Scientist: The target is a DUF7718 domain-containing protein from Halobacteria: MERFDSSDLGDYRGDTYLLVGFVEPDPHEYDEFDPAEDAVNYGWTLVQKAESPLDENVEIARMDTRHGQPHLDKEYLPRGTNEERKIFLEDGYSFERMRDYLLENWQKFADLHIHYNE

The starting nanobody, numbered sequentially along its chain, is: QVQLVESGGGLVQAGGSLRLSCAASGFTGKLLAVYWYRQAPGKEREWVAAIGMGSGATRYADSVKGRFTISRDNAKNTVYLQMNSLKPEDTAVYYCNVFIEDGPRDFNYYWGQGTQVTVSA

The two are predicted to dock like this:
Amino acid sequence: MERFDSSDLGDYRGDTYLLVGFVEPDPHEYDEFDPAEDAVNYGWTLVQKAESPLDENVEIARMDTRHGQPHLDKEYLPRGTNEERKIFLEDGYSFERMRDYLLENWQKFADLHIHYNE
Amino acid sequence: QVQLVESGGGLVQAGGSLRLSCAASGFTGKLLAVYWYRQAPGKEREWVAAIGMGSGATRYADSVKGRFTISRDNAKNTVYLQMNSLKPEDTAVYYCNVFIEDGPRDFNYYWGQGTQVTVSA
């Protein structure tokens, strides 16, 4: 999926966070791209920014439609954790609704990330 | 139900040290993270330090880096803040803020009552 939108969430308890929106197909090939009408798949990723520009940013949580049903991925969980990583959501969960959910909950996800990860 | 006991505050000369404690009890779930905040008179409460109880990861505000060290004792559900090279500007009420999983997907934050730290010139 291609980047479509982003929001800088700022600093929270020692780290900096972003919310990044993605869509499919590539919106740059359109004169006017409307996610509600034109997107085949869409999503948002909550990201902790790397301290160095040479390091990769860290995904903390993601909501997207790629598996034919909207879902939340708890990326803050380490691999091999005995907790369900993917939570399926109701059909028709919109691009804007995913953004609003992550905007409302991002600090809780950031706090869970620090509990599980360095 | 959830009880937080902060201790270790007091009066100290500039350049001195104090060690604060935050002990959490009265819950059945997991203590996930502990944060220290402070509030000087007439100022807003500000974040100081953080520790993840699972990972041990630490974070510090720029104003305290290199002087303060946060640590944990998971067996006691207790977090410590070692404060070295104290300055008069560190004078504040220090609060612990705890992040607890009380049940499946039941995450809550709790505040301590605070402990006074006074650093004299």
């Amino acid at each position: 999926m291609e980047r479509f939108d982003s929001s800088d969430l700022g600093d929270y308890r020692g780290d900096t966070y972003l919310l990044v929106g993605f869509v499919e197909p590539d919106p740059h090939e359109y004169d006017e791209f409307d996610p509600a009408e034109d997107a085949v798949n869409y999503g948002w990723t909550l990201v902790q920014k790397a301290e160095s520009p040479l390091d990769e940013n860290v995904e903390i949580a993601r909501m997207d439609t790629r598996h034919g049903q909207p879902h939340l991925d708890k990326e803050y969980l380490p691999r091999g954790t005995n907790e369900e990583r993917k939570i399926f959501l109701e059909d028709g969960y919109s691009f804007e609704r995913m953004r609003d959910y992550l905007l409302e909950n991002w600090q809780k996800f950031a706090d869970l990330h620090i509990h599980y990860n360095e | 139900q959830v009880q937080l006991v902060e201790s270790g505050g007091g009066l100290v000369q500039a350049g001195g040290s104090l060690r604060l404690s935050c002990a959490a009890s009265g819950f059945t779930g997991k203590l996930l993270a502990v944060y220290w905040y402070r509030q000087a008179p007439g100022k807003e409460r500000e974040w100081v330090a953080a520790i993840g109880m699972g990972s041990g990861a630490t974070r510090y505000a720029d104003s305290v880096k290199g002087r303060f060290t946060i640590s944990r004792d998971n067996a006691k559900n207790t977090v410590y803040l070692q404060m070295n090279s104290l300055k008069p500007e560190d004078t504040a009420v220090y609060y612990c803020n705890v992040f607890i999983e009380d049940g499946p997907r039941d995450f809550n934050y709790y505040w301590g009552q605070g402990t006074q730290v006074t650093v004299s010139a």

Colleague: All the structures and outcomes here are computed predictions, with no experimental measurement behind them.

Scientist: What does Y109->Q in the binder's CDR3 do?

Colleague: It makes a far poorer predicted binder. The tyrosine lies against target D111 and hydrogen-bonds to it, whereas the glutamine design cannot be placed reliably on the target. Glutamine can form hydrogen bonds too, but may lack the ring's reach and surface.

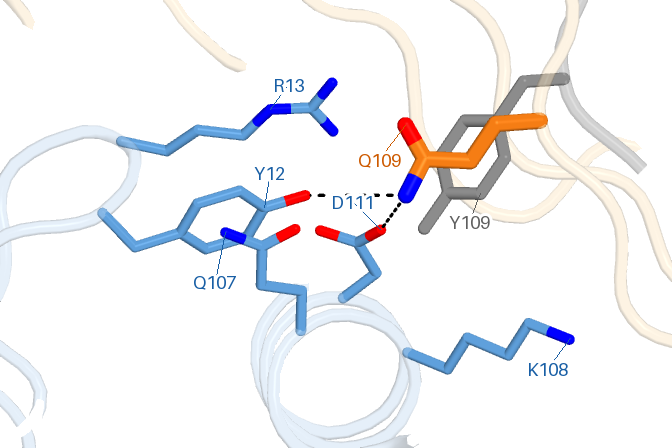
Y109->Q near target K108 and D111, with the old side chain gray, the new one orange and target residues blue. Dashes in these pictures mark polar contacts in a single prediction; some don't hold up in repeat predictions, and the text doesn't count them.

Scientist: What about Y109->F together with F99->L, also in CDR3?

Colleague: The modelled interaction gets much weaker, with no dependable binding position. Binder F99 originally rests on target K108, D111 and L112. Leucine shrinks that surface, while phenylalanine at 109 lacks the hydroxyl that bonds to D111. Either loss could matter.

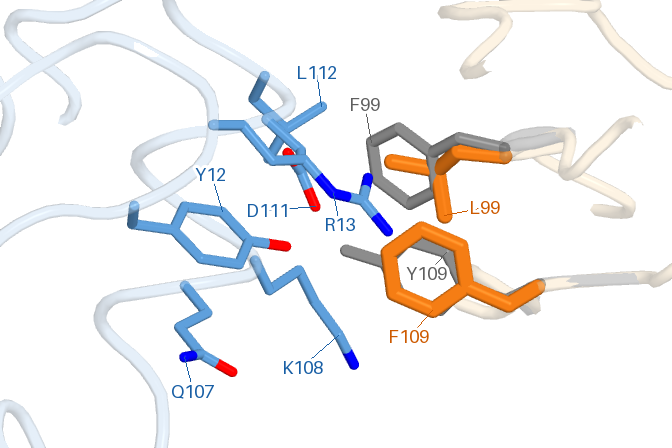
Y109->F and F99->L, overlaid on the earlier pose beside target K108, D111 and L112.

Scientist: And L31->S in CDR1 with N97->W in CDR3?

Colleague: That design is a much poorer predicted binder, and its placement is uncertain. Binder L31 only grazes target H115, but N97 hydrogen-bonds to target R13. A bulky tryptophan may crowd that arginine, though the two mutations aren't separated.

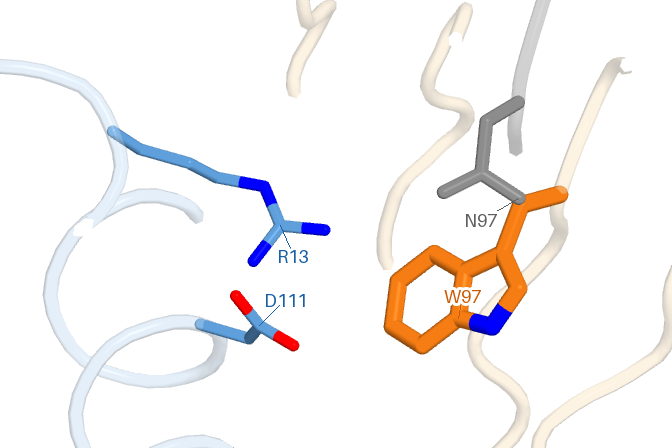
N97->W beside target R13 and D111.

Scientist: How does A57->H in CDR2 fare?

Colleague: It greatly weakens the modelled interaction. The binder's alanine sits against target E118, and no convincing complex emerges with histidine. The ring may be too large for a spot that suits a methyl group.

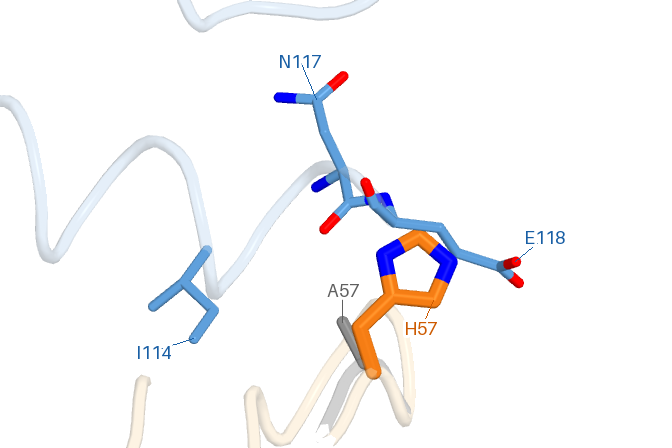
A57->H, overlaid on the earlier pose near target I114, N117 and E118.

Scientist: Suppose Y35->F in CDR1 is paired with F99->L.

Colleague: This is a better predicted binder and becomes the current lead. Binder F35 keeps its ring against target R13 and D111, giving up the tyrosine's hydrogen bonds to both. L99 still meets target D111 and L112 but no longer K108. Those losses don't explain the gain.

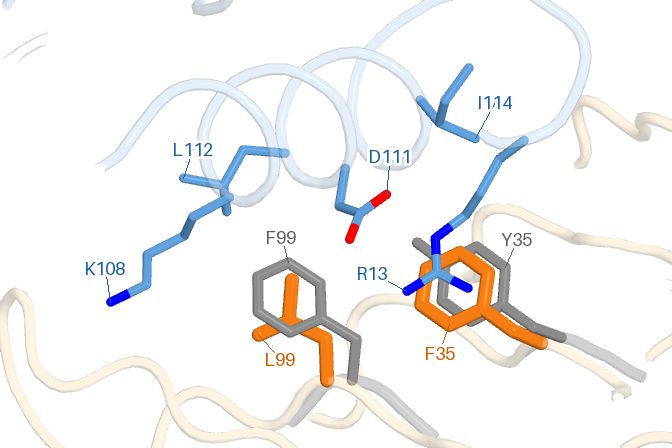
Y35->F and F99->L among target R13, K108, D111 and L112.

Scientist: From there, what about F35->Y with S55->N in CDR2?

Colleague: The modelled interaction becomes far weaker, leaving the binding position unresolved. Binder S55 hydrogen-bonds to the backbone of target I114, H115 and N117. Asparagine may be too long for that close fit, but the restored tyrosine could contribute.

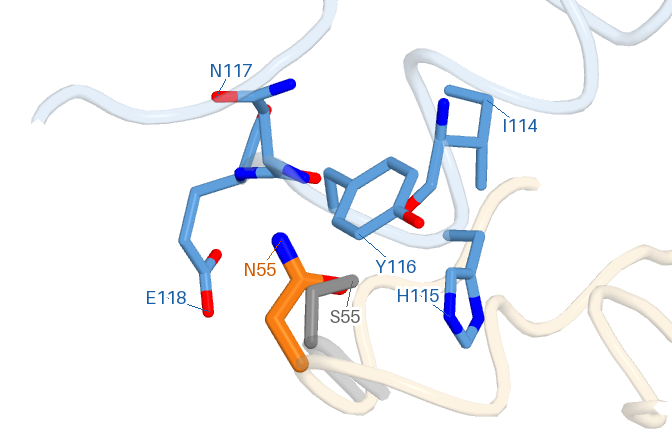
S55->N, overlaid on the earlier pose along target I114 to E118.

Scientist: And F35->Y with S55->A?

Colleague: It too is a far poorer predicted binder, with no reliable placement. Alanine is small enough but has no hydroxyl to offer the target backbone. That suggests serine's size and polarity both matter, although F35->Y again clouds the comparison.

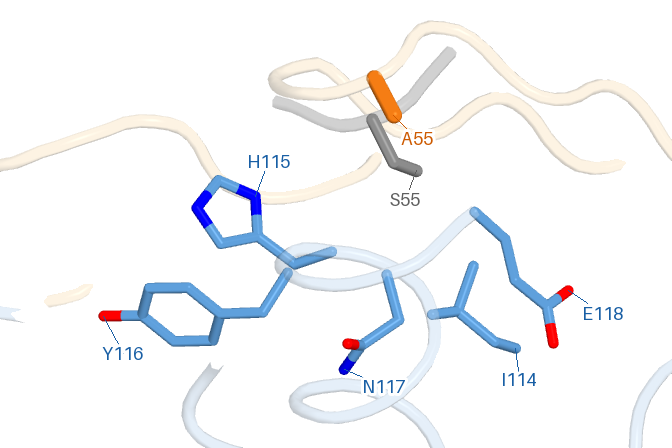
S55->A near target I114, H115 and N117.

Scientist: What does L31->Y do alone?

Colleague: It sharply weakens the modelled interaction, and the complex is no longer well defined. The binder's leucine makes only glancing contact with target H115, so the contacts don't explain this. An effect on CDR1's shape is possible.

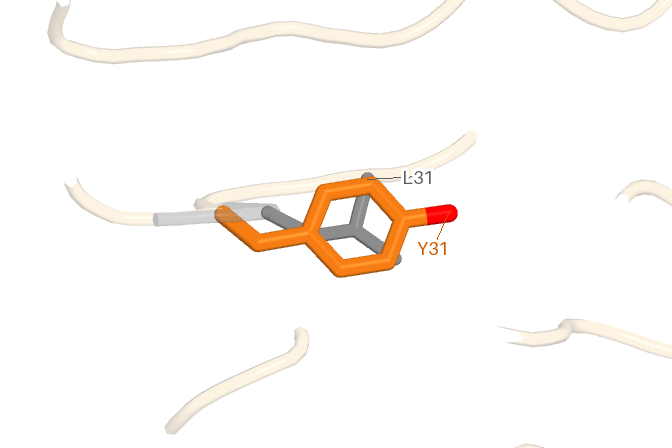
L31->Y, with no target residue close enough to be drawn.

Scientist: How about L32->Q in CDR1 with M53->N in CDR2?

Colleague: The result is a much poorer predicted binder that sits differently on the target. Binder L32 rests on target H115 and bonds to it through its backbone, while Q32 just brushes target L112 and Y116. M53 scarcely reaches H115, and N53 instead hydrogen-bonds to target E83. Other contacts appear, including a salt bridge from binder K30 to E83, but binder G54 and S55 lose their respective bonds to target H115 and I114. The new contacts apparently don't compensate.

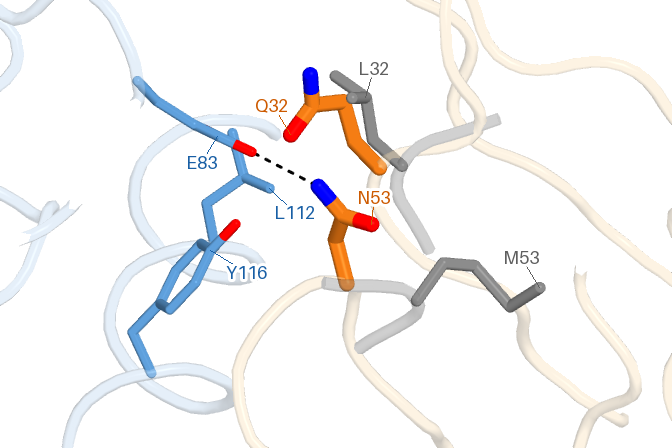
L32->Q and M53->N near target E83, L112 and Y116, with the old binder overlaid on the new pose.

Scientist: What happens with L99->N?

Colleague: The modelled interaction is much weaker, with no settled arrangement. The binder's leucine lies against target D111 and L112, and a smaller, polar asparagine is probably a poor partner for the hydrophobic L112.

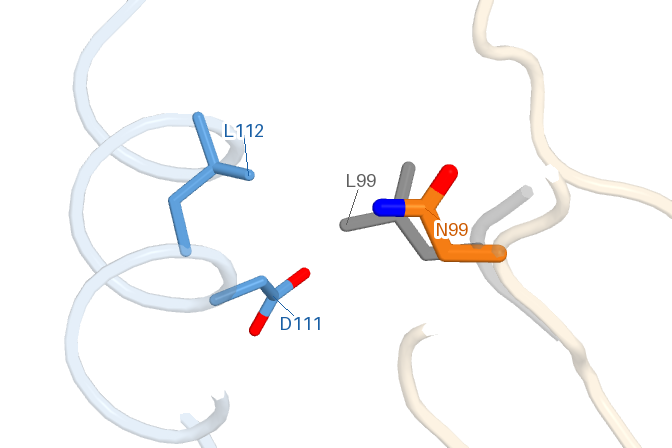
L99->N, overlaid on the earlier pose beside target D111 and L112.

Scientist: And L99->F?

Colleague: That strengthens the modelled interaction, making this design the current lead. The ring reaches target K108 as well as D111 and L112, and broader coverage of that helix plausibly helps, even though binder N97 loses its bond to target R13. Only Y35->F now differs from the start, so that mutation is favorable by itself.

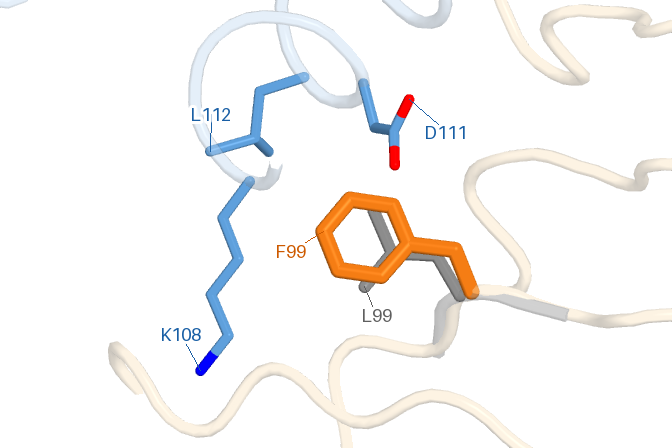
L99->F against target K108, D111 and L112.

Scientist: What about G52->Y in CDR2 with R105->G in CDR3?

Colleague: Together they give a better predicted binder, which takes over as the current lead. Binder G52 hardly meets target I114 and H115, whereas Y52 lies against both and against D111, to which it also hydrogen-bonds. Binder R105 only skims target I87, and G105 makes no lasting contact. Binder R59 gains contacts, including a salt bridge to target E118, while Y37, W47 and S55 lose some. Tyrosine filling unused space is a plausible cause, but neither mutation is isolated.

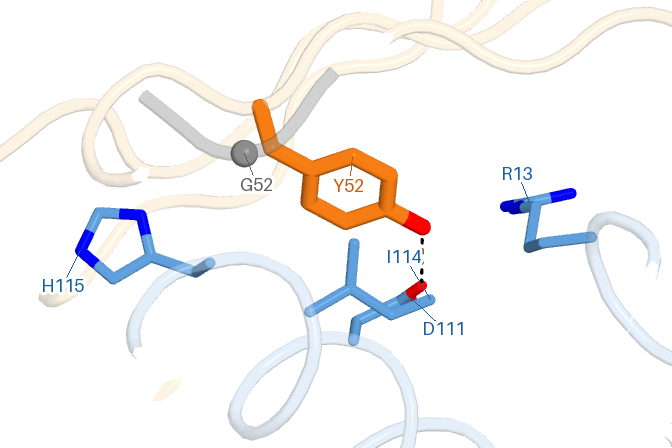
G52->Y among target R13, D111, I114 and H115.

Scientist: How does that design respond to F35->Y with Y109->H?

Colleague: The modelled interaction gets weaker. Binder Y109 touches target K108 and bonds to D111, but H109 holds neither, and binder F107 loses its backbone bond to K108. Y35 stays against target R13 and adds a bond to D111, which apparently isn't enough. Both mutations may contribute.

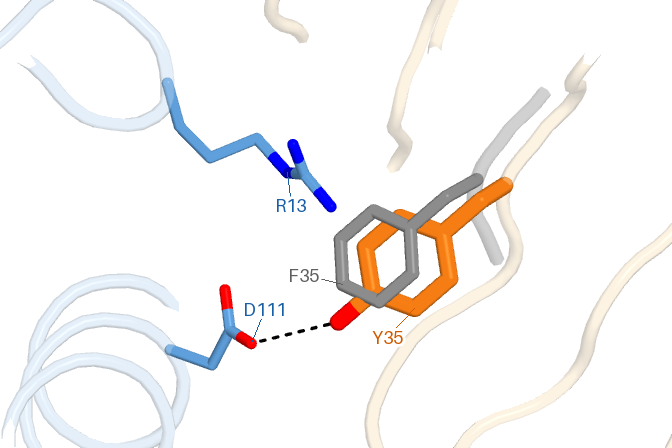
F35->Y beside target R13 and D111.

Scientist: And L32->S with M53->N?

Colleague: Predicted binding is essentially unchanged, so the current lead stays. Binder S32 keeps the contact and backbone bond with target H115, and position 53 remains marginal. A backbone bond needs no particular side chain, which may explain the tolerance, although it is lost in the earlier design pairing Q32 with N53.

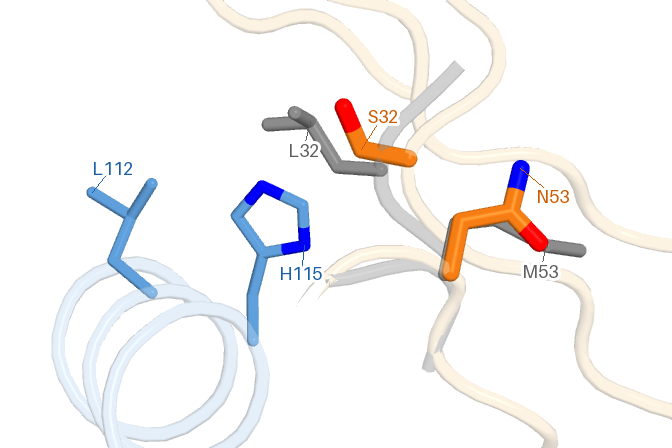
L32->S and M53->N near target L112 and H115.

Scientist: What does Y109->E do?

Colleague: It yields a poorer predicted binder. Glutamate loses the tyrosine's contacts with target K108 and D111, and binder F107 again loses its backbone bond, though binder K30 gains a bond to target Y116. Repulsion from D111 may contribute, but neutral glutamine also fares badly in the starting design, which points to the missing tyrosine itself.

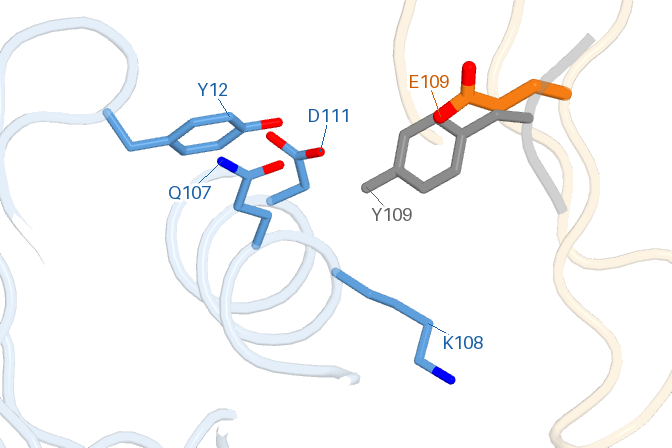
Y109->E near target Q107, K108 and D111.

Scientist: What about F35->W with Y109->D?

Colleague: The modelled interaction weakens greatly, and no trustworthy placement remains. Tryptophan may overfill the space that binder F35 occupies against target R13 and D111. Aspartate, meanwhile, replaces a hydrogen-bond donor to D111 with a short side chain of like charge. Their shares can't be separated.

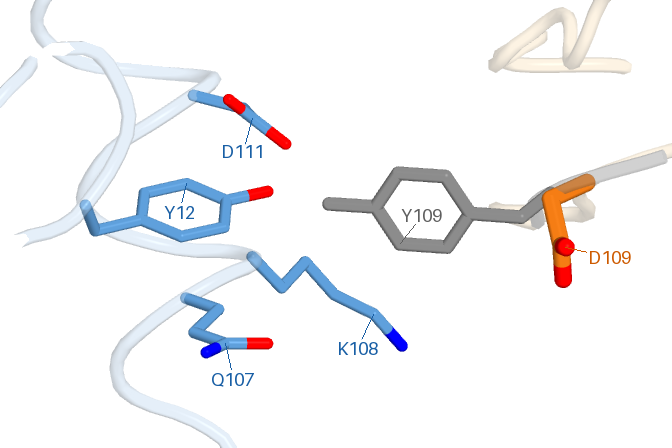
Y109->D, overlaid on the earlier pose near target K108 and D111.

Scientist: And Y52->I with F99->H?

Colleague: This is a far poorer predicted binder, without a clear binding position. Isoleucine cannot make binder Y52's hydrogen bond to target D111, and histidine puts a smaller, more polar ring where F99 covers target K108, D111 and L112. Either could be responsible.

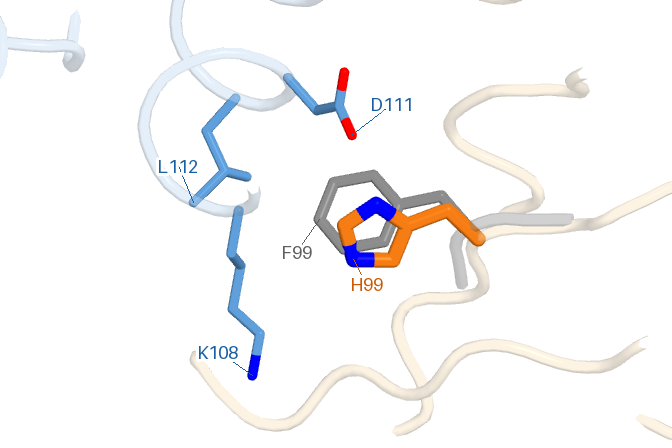
F99->H, overlaid on the earlier pose beside target K108, D111 and L112.

Scientist: Which design comes out best overall?

Colleague: The one carrying Y35->F, G52->Y and R105->G, a far better predicted binder than the start, with a confidently modelled interface: QVQLVESGGGLVQAGGSLRLSCAASGFTGKLLAVFWYRQAPGKEREWVAAIYMGSGATRYADSVKGRFTISRDNAKNTVYLQMNSLKPEDTAVYYCNVFIEDGPGDFNYYWGQGTQVTVSA

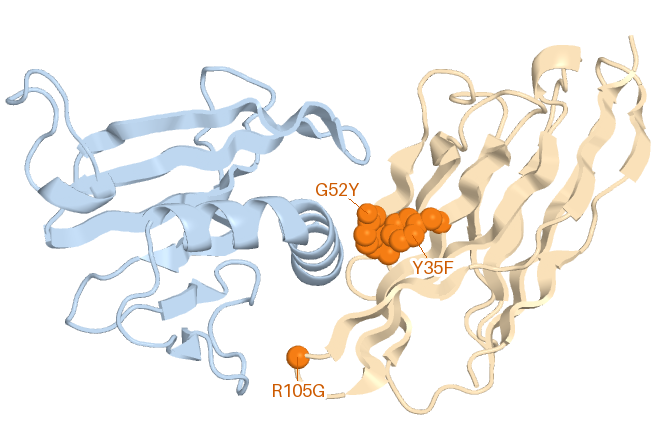
The whole final complex, with the target pale blue, the binder pale orange and side chains that differ from the start as orange spheres.

Scientist: So what does this target want from a binder?

Colleague: The predictions favor aromatic side chains along the target's helical stretch from K108 to H115. On the binder, that means phenylalanine at 99, phenylalanine rather than tyrosine at 35, and tyrosine at 109 and probably 52, both hydrogen-bonding to target D111.

Around that core, binder Y37 and W47 meet target R13, the backbones of binder L32 and G54 hold target H115, and binder R59 pairs with target D15 and E118. Small residues seem to suit the target's C-terminal end, with binder S55 bonding to its backbone and A57 lying against E118.

The predictions disfavor nonaromatic polar replacements at binder 99 and 109, histidine at 57 and tyrosine at 31. Tryptophan at 35 or 97 and replacing S55 also look risky, though that evidence comes only from paired mutations.